# Redesigning a minibinder for a PDZ domain-containing protein

The starting design is a 68-residue minibinder that rests two helices against its target, a PDZ domain-containing protein from Myxococcota.

Target sequence: MCLVNLEVGVECHVGLGITKVQCGPDANIAAFNCSEGGGLPGDVVPHCQEDGGGDEAGSGTTMGSGATWDPLTFVELESTGTRVIDRAAFELILDDLSLLEADATVLRTKDDGTWFIAFAGELCEALGLERFDELAAVNGKDLSGLGAMPELYDLLQGQGTFELTIVRGGERVLQSYRLE

Starting binder: NNNEYAYYQFQKVFRKLAKGEIIVSEEVIGDNVRITFIDKKGNIETITMSKEVAEVAIELYRKIRKRQ

In silico complex, binder last:
Amino acid sequence: MCLVNLEVGVECHVGLGITKVQCGPDANIAAFNCSEGGGLPGDVVPHCQEDGGGDEAGSGTTMGSGATWDPLTFVELESTGTRVIDRAAFELILDDLSLLEADATVLRTKDDGTWFIAFAGELCEALGLERFDELAAVNGKDLSGLGAMPELYDLLQGQGTFELTIVRGGERVLQSYRLE
Amino acid sequence: NNNEYAYYQFQKVFRKLAKGEIIVSEEVIGDNVRITFIDKKGNIETITMSKEVAEVAIELYRKIRKRQ
Repeated sequence: MCLVNLEVGVECHVGLGITKVQCGPDANIAAFNCSEGGGLPGDVVPHCQEDGGGDEAGSGTTMGSGATWDPLTFVELESTGTRVIDRAAFELILDDLSLLEADATVLRTKDDGTWFIAFAGELCEALGLERFDELAAVNGKDLSGLGAMPELYDLLQGQGTFELTIVRGGERVLQSYRLE
Repeated sequence: NNNEYAYYQFQKVFRKLAKGEIIVSEEVIGDNVRITFIDKKGNIETITMSKEVAEVAIELYRKIRKRQ
């Protein structure tokens, strides 16, 4: 993903004929951010570059340790359909969650609190997840809402096998993972 | 809508927690909570969020700090 954290923008009229572009993950949030800053939101702008158009590769957002972020090197699909995740890599990510910033995956919630993949980055590719997959449950635990996140963090630390329930194209699909 | 705004605020907080920033204060302001973070360079940033987002963020912060 060479160009793109493409947030949506809205024109933000801040008085005295001055208009700036206010960014957000979607037009509603961009408009809300504009209003919070005292502006009046206007037309949607399809590309928003709050960081001055600098690309992510040039900003020093790589892992900083010299390592390249490539989840396909630590996840392997078995003939059984289970994906095996290298335990050392998994533990390293839990020890330093900032490593996830190198991944292009974007998660959002629907109005009912359901988490879905708004953009499928490198980690999603390795895990067999696709854009617009809804993340329904892990090991039987419902993932809806923000309150699920601390519980998910505990679950990821305490178990070595995971069964992810997703909804894809309106159908429930099970994805299986094991740490080794 | 409100869930999408809550997610956006949570995402901003999550990035701070992931980078190891420390919560140095929490202040209830009406229906909102103002949480102040300090990064490893000593820079201070304050984020205002709903009480629901704050509760989740603080719970997650405690779990992350315990592992580190």

On the binder's first helix, Y7 lies against target L107, R108 and W115, F10 against target L146 and M149, and F14 and A18 against target L97. The second helix runs past target P150 and Y153, with K63 and R67 reaching acidic residues.

All structures and binding outcomes here come from computation, not measurement. Each mutant is built on the best design so far and compared with it.

## E59Y+R67H

Does E59Y+R67H lower predicted binding? Yes, it drops sharply. Binder E59 originally touches target P150, while R67 forms salt bridges with target E91 and D95. The mutant has no reliable modelled placement, but shorter, mostly neutral histidine is an unlikely substitute for that arginine. The starting design stays.

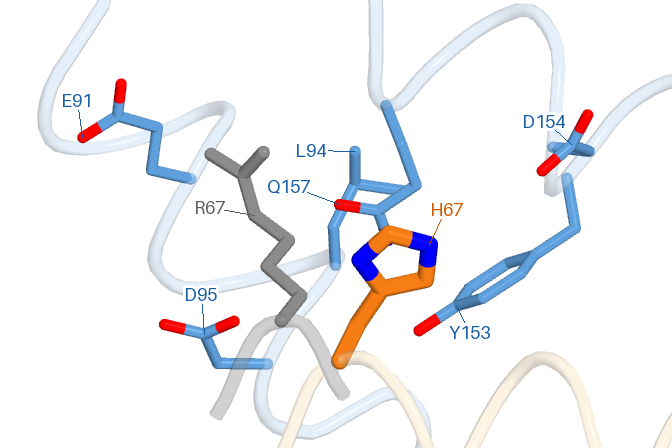
R67H near target E91, D95 and Q157, with the old side chain gray, the new one orange and target residues blue. Here and below, any dashes link polar atoms that lie close in one sampled model; only those that persist from model to model count as bonds in the text.

## I38K+E59D

How does I38K+E59D change binding? It boosts predicted binding. Binder position 38, on a strand, makes no lasting target contact either way, and D59 touches target P150 as E59 did. Binder N3 gains packing against target D111, and V56 against target G147, though the contacts do not reveal which replacement helps. Both carry forward.

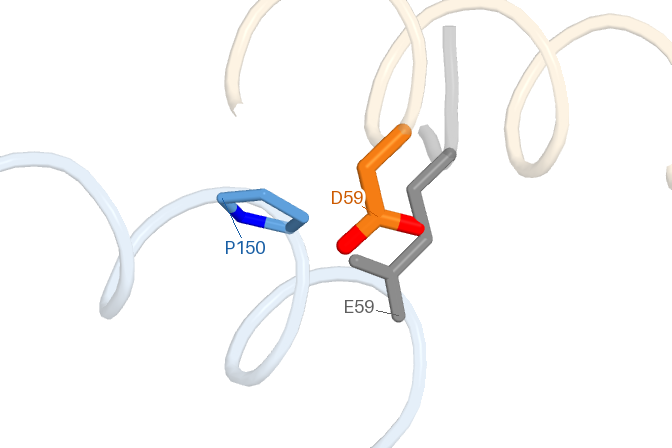
E59D beside target P150.

## F10K+R15L

Might F10K+R15L make a weaker binder? Yes, it is predicted to be far weaker, with no dependable placement. In the first helix, F10 had covered target L146 and M149, and R15 had touched target G17. A charged lysine plausibly suits that oily patch poorly, although R15L may contribute. Neither is kept.

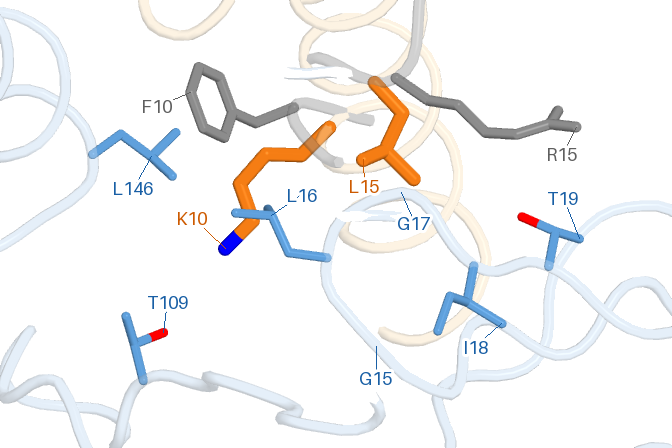
R15L and F10K, overlaid on the earlier pose, near target G17, T19 and L146.

## E4Y+V56I+R67L

Is E4Y+V56I+R67L deleterious? Yes, severely so in the prediction. Binder Y4 trades a salt bridge with target R108 for packing against target P41. Binder L67 loses arginine's hold on target E91, L94, D95 and Q157. Since I56 keeps valine's contacts, the lost charge pairs are the likelier cause. The mutant is dropped.

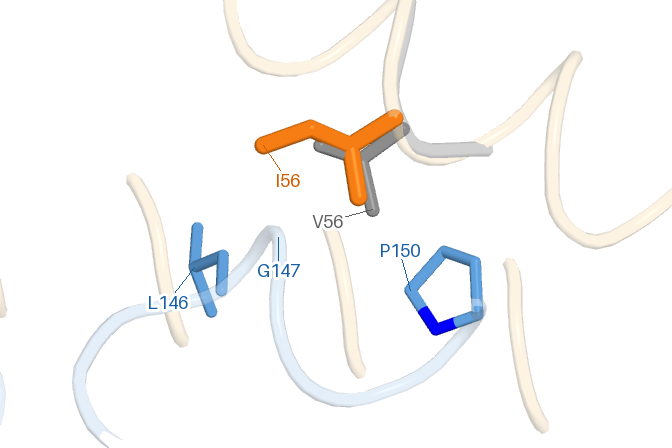
V56I against target L146, G147 and P150.

## A18Y+D59E

Where does A18Y+D59E stand? Far behind the best design so far in predicted binding. Binder A18 had nestled against target L97, with a backbone hydrogen bond to target S98. Tyrosine meets target L100 instead, and the binder shifts, suggesting too much bulk. The restored E59 still touches target P150. Both are discarded.

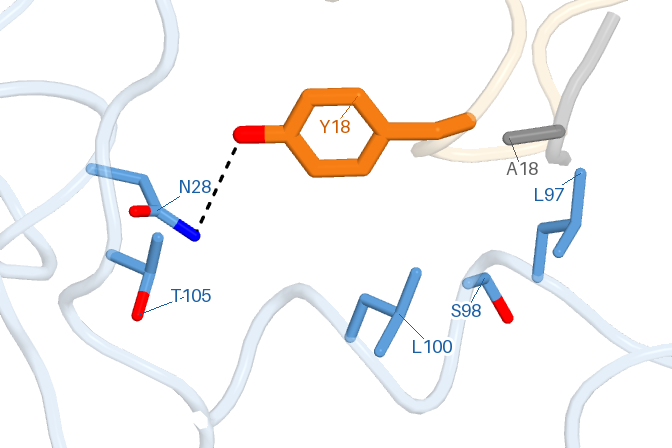
A18Y near target L97, S98 and L100.

## R15H+R67K

With R15H+R67K, does predicted binding drop? Yes, steeply. Binder H15 leaves target G17 and only grazes target E101. Binder K67 retains target D95 and Q157 but loses E91 and L94. Positive charge alone may not replace arginine's longer reach and broad hydrogen-bonding tip, though R15H could share the blame. Both arginines stay.

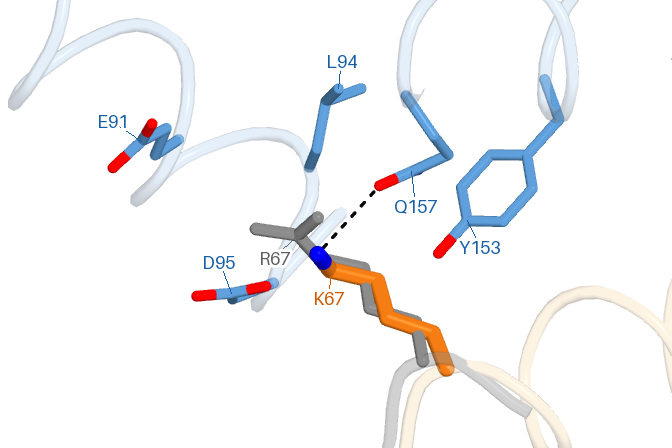
R67K among target E91, L94, D95 and Q157.

## N1S+F10M

What does N1S+F10M do to binding? It erodes predicted binding. At the binder's tip, S1 loses asparagine's hydrogen bond to target D111. Binder M10 merely brushes target L146, and the pose shifts, with binder F14 taking over target M149. Flexible methionine may fill this patch less well than a flat ring. Neither carries forward.

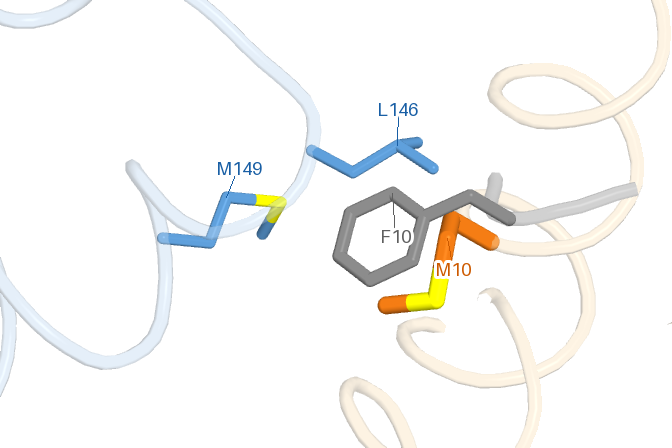
F10M beside target L146 and M149.

## N3Q+E4D

Would N3Q+E4D weaken the binder? No, it is predicted to be about equivalent. Binder Q3 preserves asparagine's packing and backbone hydrogen bond at target D111. The shorter D4 gives up the salt bridge to target R108, so that pair appears dispensable here. The best design so far is unchanged.

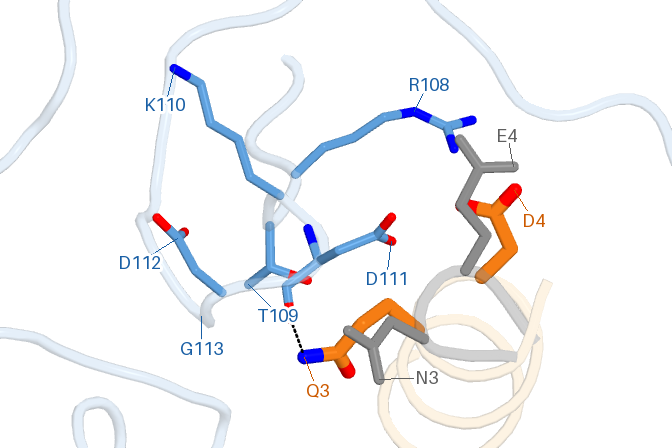
N3Q and E4D near target R108 and D111.

## K12A+A18L+I64L

Is K12A+A18L+I64L harmful to binding? Yes, it is predicted to be. Binder position 12 has no lasting contact before or after, and both leucines preserve the earlier contacts around target L97. Yet the binder shifts: its N3 leaves target D111 and its L60 leaves target Y153. Extra bulk at position 18 may again be responsible. None is kept.

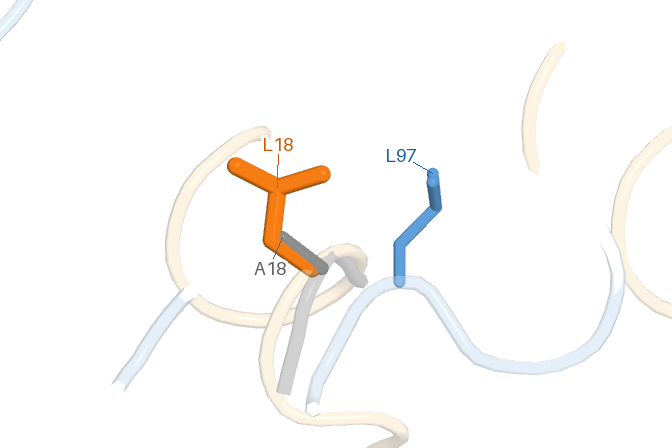
A18L beside target L97, with the old binder overlaid on the new pose.

## N3S+K19R

How does N3S+K19R compare with the best design so far? It comes out ahead in predicted binding. Binder S3 hydrogen-bonds to target D111 itself, where asparagine bonded to its backbone. Binder K19 had only skimmed target S98 and E101, whereas R19 packs against E101 and forms a salt bridge, a plausible source of the gain. Both carry forward.

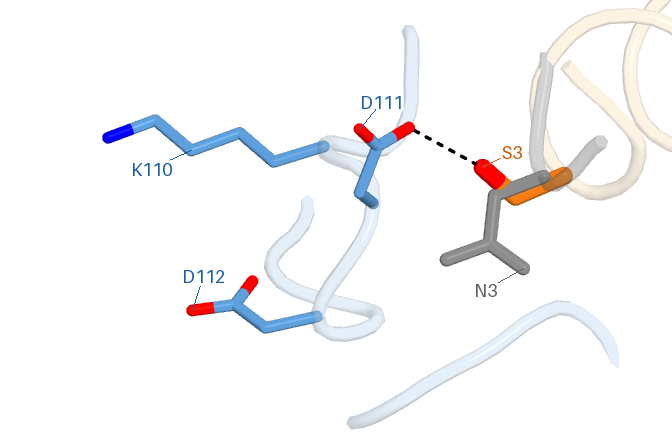
N3S beside target K110, D111 and D112.

## N1H+A6V+R67H

Does predicted binding fall with N1H+A6V+R67H? Yes, it falls. Binder H1 loses a faint contact with target D111, while V6 packs more fully than alanine against target L146. Binder H67 hydrogen-bonds to target D95 and Q157, but arginine's salt bridges are gone, which probably outweighs the added packing. The mutant is set aside.

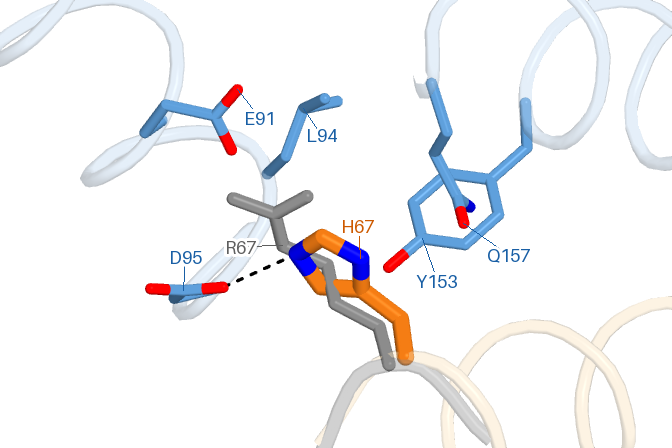
R67H near target E91, D95 and Q157, with the old binder overlaid on the new pose.

## Y8F+F10L

What effect does Y8F+F10L have? It reduces predicted binding. Without the hydroxyl, binder F8 keeps target L40 but loses P41. Binder L10 still touches target L146 and M149, yet nearby Y7 rearranges and S3 loses its bond to target D111. The smaller leucine may seat the first helix differently. Neither is kept.

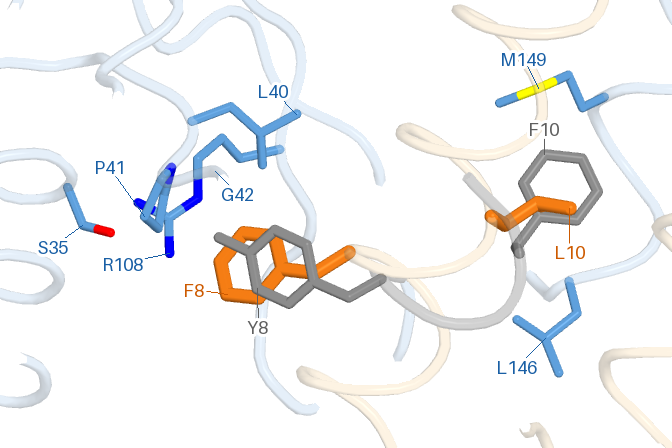
Y8F and F10L near target L40, P41, L146 and M149.

## E4R+Q11H+V56G

Could E4R+Q11H+V56G make a weaker binder? Yes, a much weaker one in the prediction. Binder R4 puts positive charge beside target R108, and H11 adds only a glancing contact with target L40. Binder G56 surrenders most of valine's packing on target L146, G147 and P150, and glycine also tends to destabilize helices. Repulsion and lost packing could both matter. All are dropped.

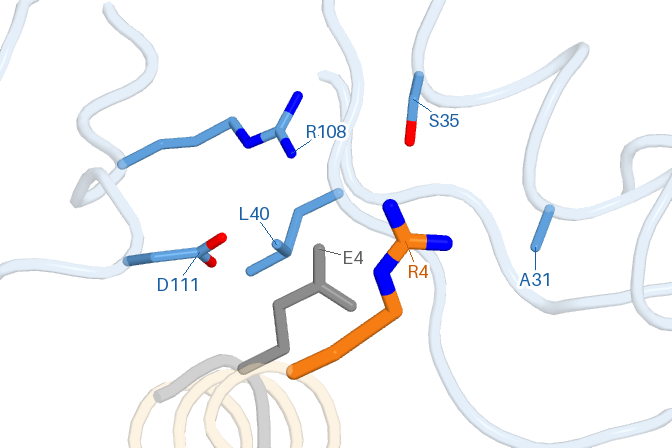
E4R near target L40 and R108.

## Y5E+Y7T

Is Y5E+Y7T deleterious? No, its predicted effect is roughly neutral. Binder position 5 has no lasting contact either way. At position 7, threonine gives up tyrosine's contacts with target L107, R108 and W115 but hydrogen-bonds to target T109, which may compensate. The best design so far stays.

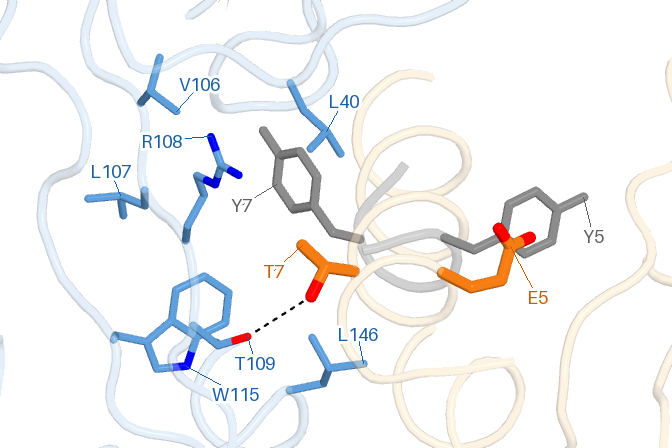
Y7T and Y5E, with target L107, R108, T109 and W115.

## S3N+Y8F+V56I

Where does S3N+Y8F+V56I rank? About level with the best design so far in predicted binding. Binder N3 regains its backbone bond to target D111, F8 moves from target L40 and P41 to H13, and I56 matches valine's contacts. This tolerance points toward F10L, rather than Y8F, in the earlier loss. Nothing carries forward.

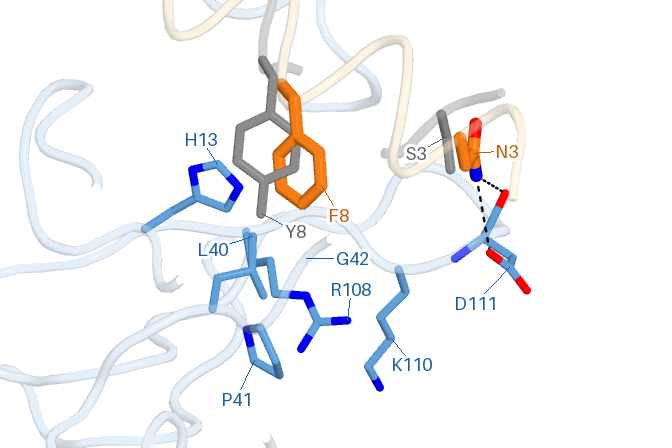
Y8F and S3N near target H13, L40, P41 and D111.

## E4L+A6F+F14L

Does E4L+A6F+F14L lower predicted binding? Yes, greatly. Binder L4 and F6 lose the light target contacts of their predecessors. Binder F14 had rested on target L97, but L14 only brushes target W115, and the pose shifts. Losing that ring may unseat the helix, though the bulky F6 could too. None is kept.

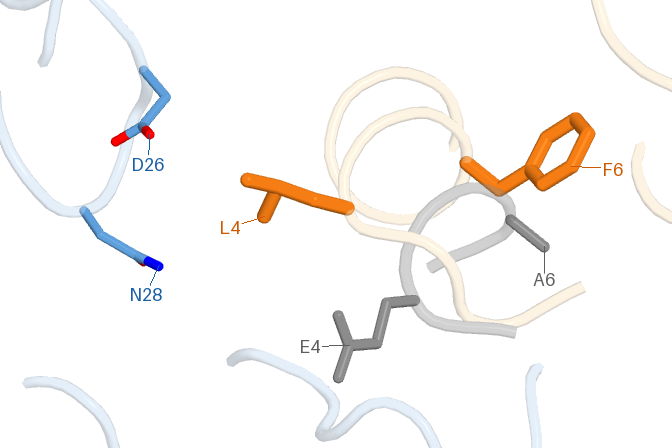
E4L and A6F near target D26 and N28, with the old binder overlaid on the new pose.

## Y7T+Q11L+I64Y

How does Y7T+Q11L+I64Y affect binding? It improves predicted binding. Binder T7 again replaces tyrosine's contacts with a hydrogen bond to target T109, also packing against T109 and W115. Binder L11 lightly touches target L40 and L107, where glutamine had no lasting contact. Binder Y64 keeps isoleucine's packing on target L97 and Y153 and adds a hydrogen bond to the L97 backbone. That bond may help offset the one lost between binder S3 and target D111. All three carry forward.

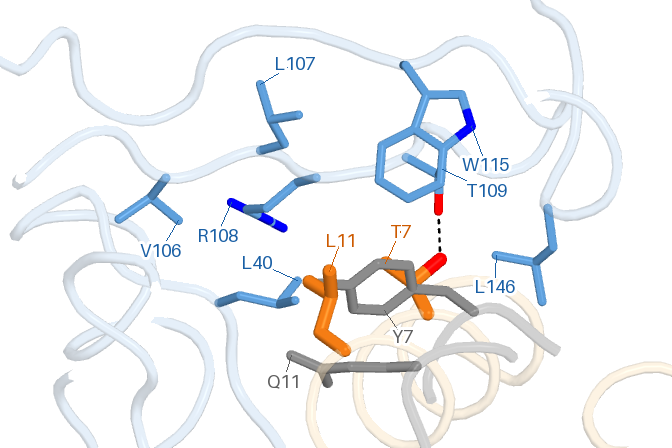
Y7T and Q11L near target L40, L107, T109 and W115.

## K63Y+R67K

Might K63Y+R67K weaken the binder? Yes, it is predicted to be far weaker, with no trustworthy placement. Binder K63 had lain along target P150 and Y153 and paired with target D154, a salt bridge tyrosine cannot make. Shortening R67 probably also loosens the second helix's end. Neither is kept.

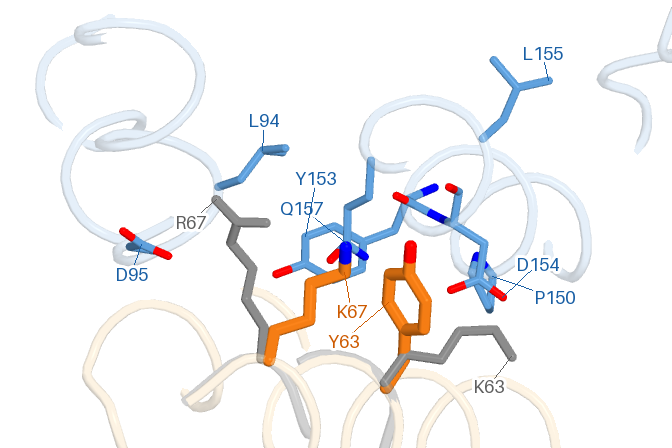
R67K and K63Y, overlaid on the earlier pose, near target D95, Y153 and D154.

## What this target wants

The best design overall carries N3S+Y7T+Q11L+K19R+I38K+E59D+I64Y. It has a confidently modelled interface and is predicted to bind far better than the start.

Final binder: NNSEYATYQFLKVFRKLARGEIIVSEEVIGDNVRITFKDKKGNIETITMSKEVAEVAIDLYRKYRKRQ

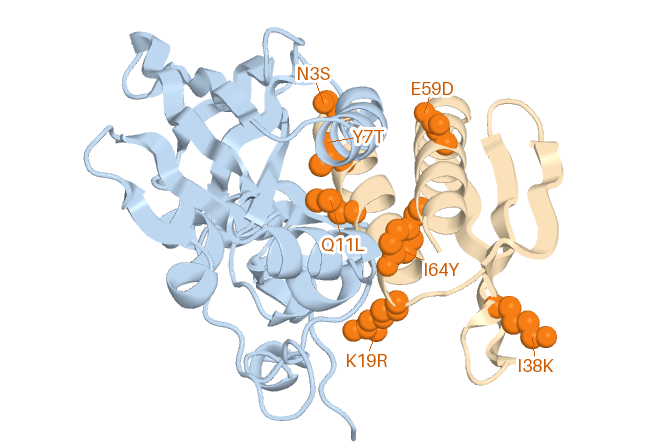
The final complex, with the target pale blue, the binder pale orange and side chains that differ from the start as orange spheres.

Replacements always came in groups, so individual preferences are inferences. The predictions favor a hydrophobic core: binder F10 on target L146 and M149, F14 and a small A18 on target L97, and valine or isoleucine at 56 with L60 around target P150. Binder Y64 suits the edge, combining packing with a backbone hydrogen bond.

Around that core, the predictions favor positive side chains facing target acids: binder R19 at E101, K63 at D154 and especially R67 at E91 and D95. Every mutant replacing R67 fares worse. Binder position 3 accepts several polar side chains, and position 7 takes tyrosine or threonine.

The predictions argue against replacing binder F10, F14, R15, K63 or R67, enlarging A18, putting glycine at 56, or placing positive charge at position 4 beside target R108.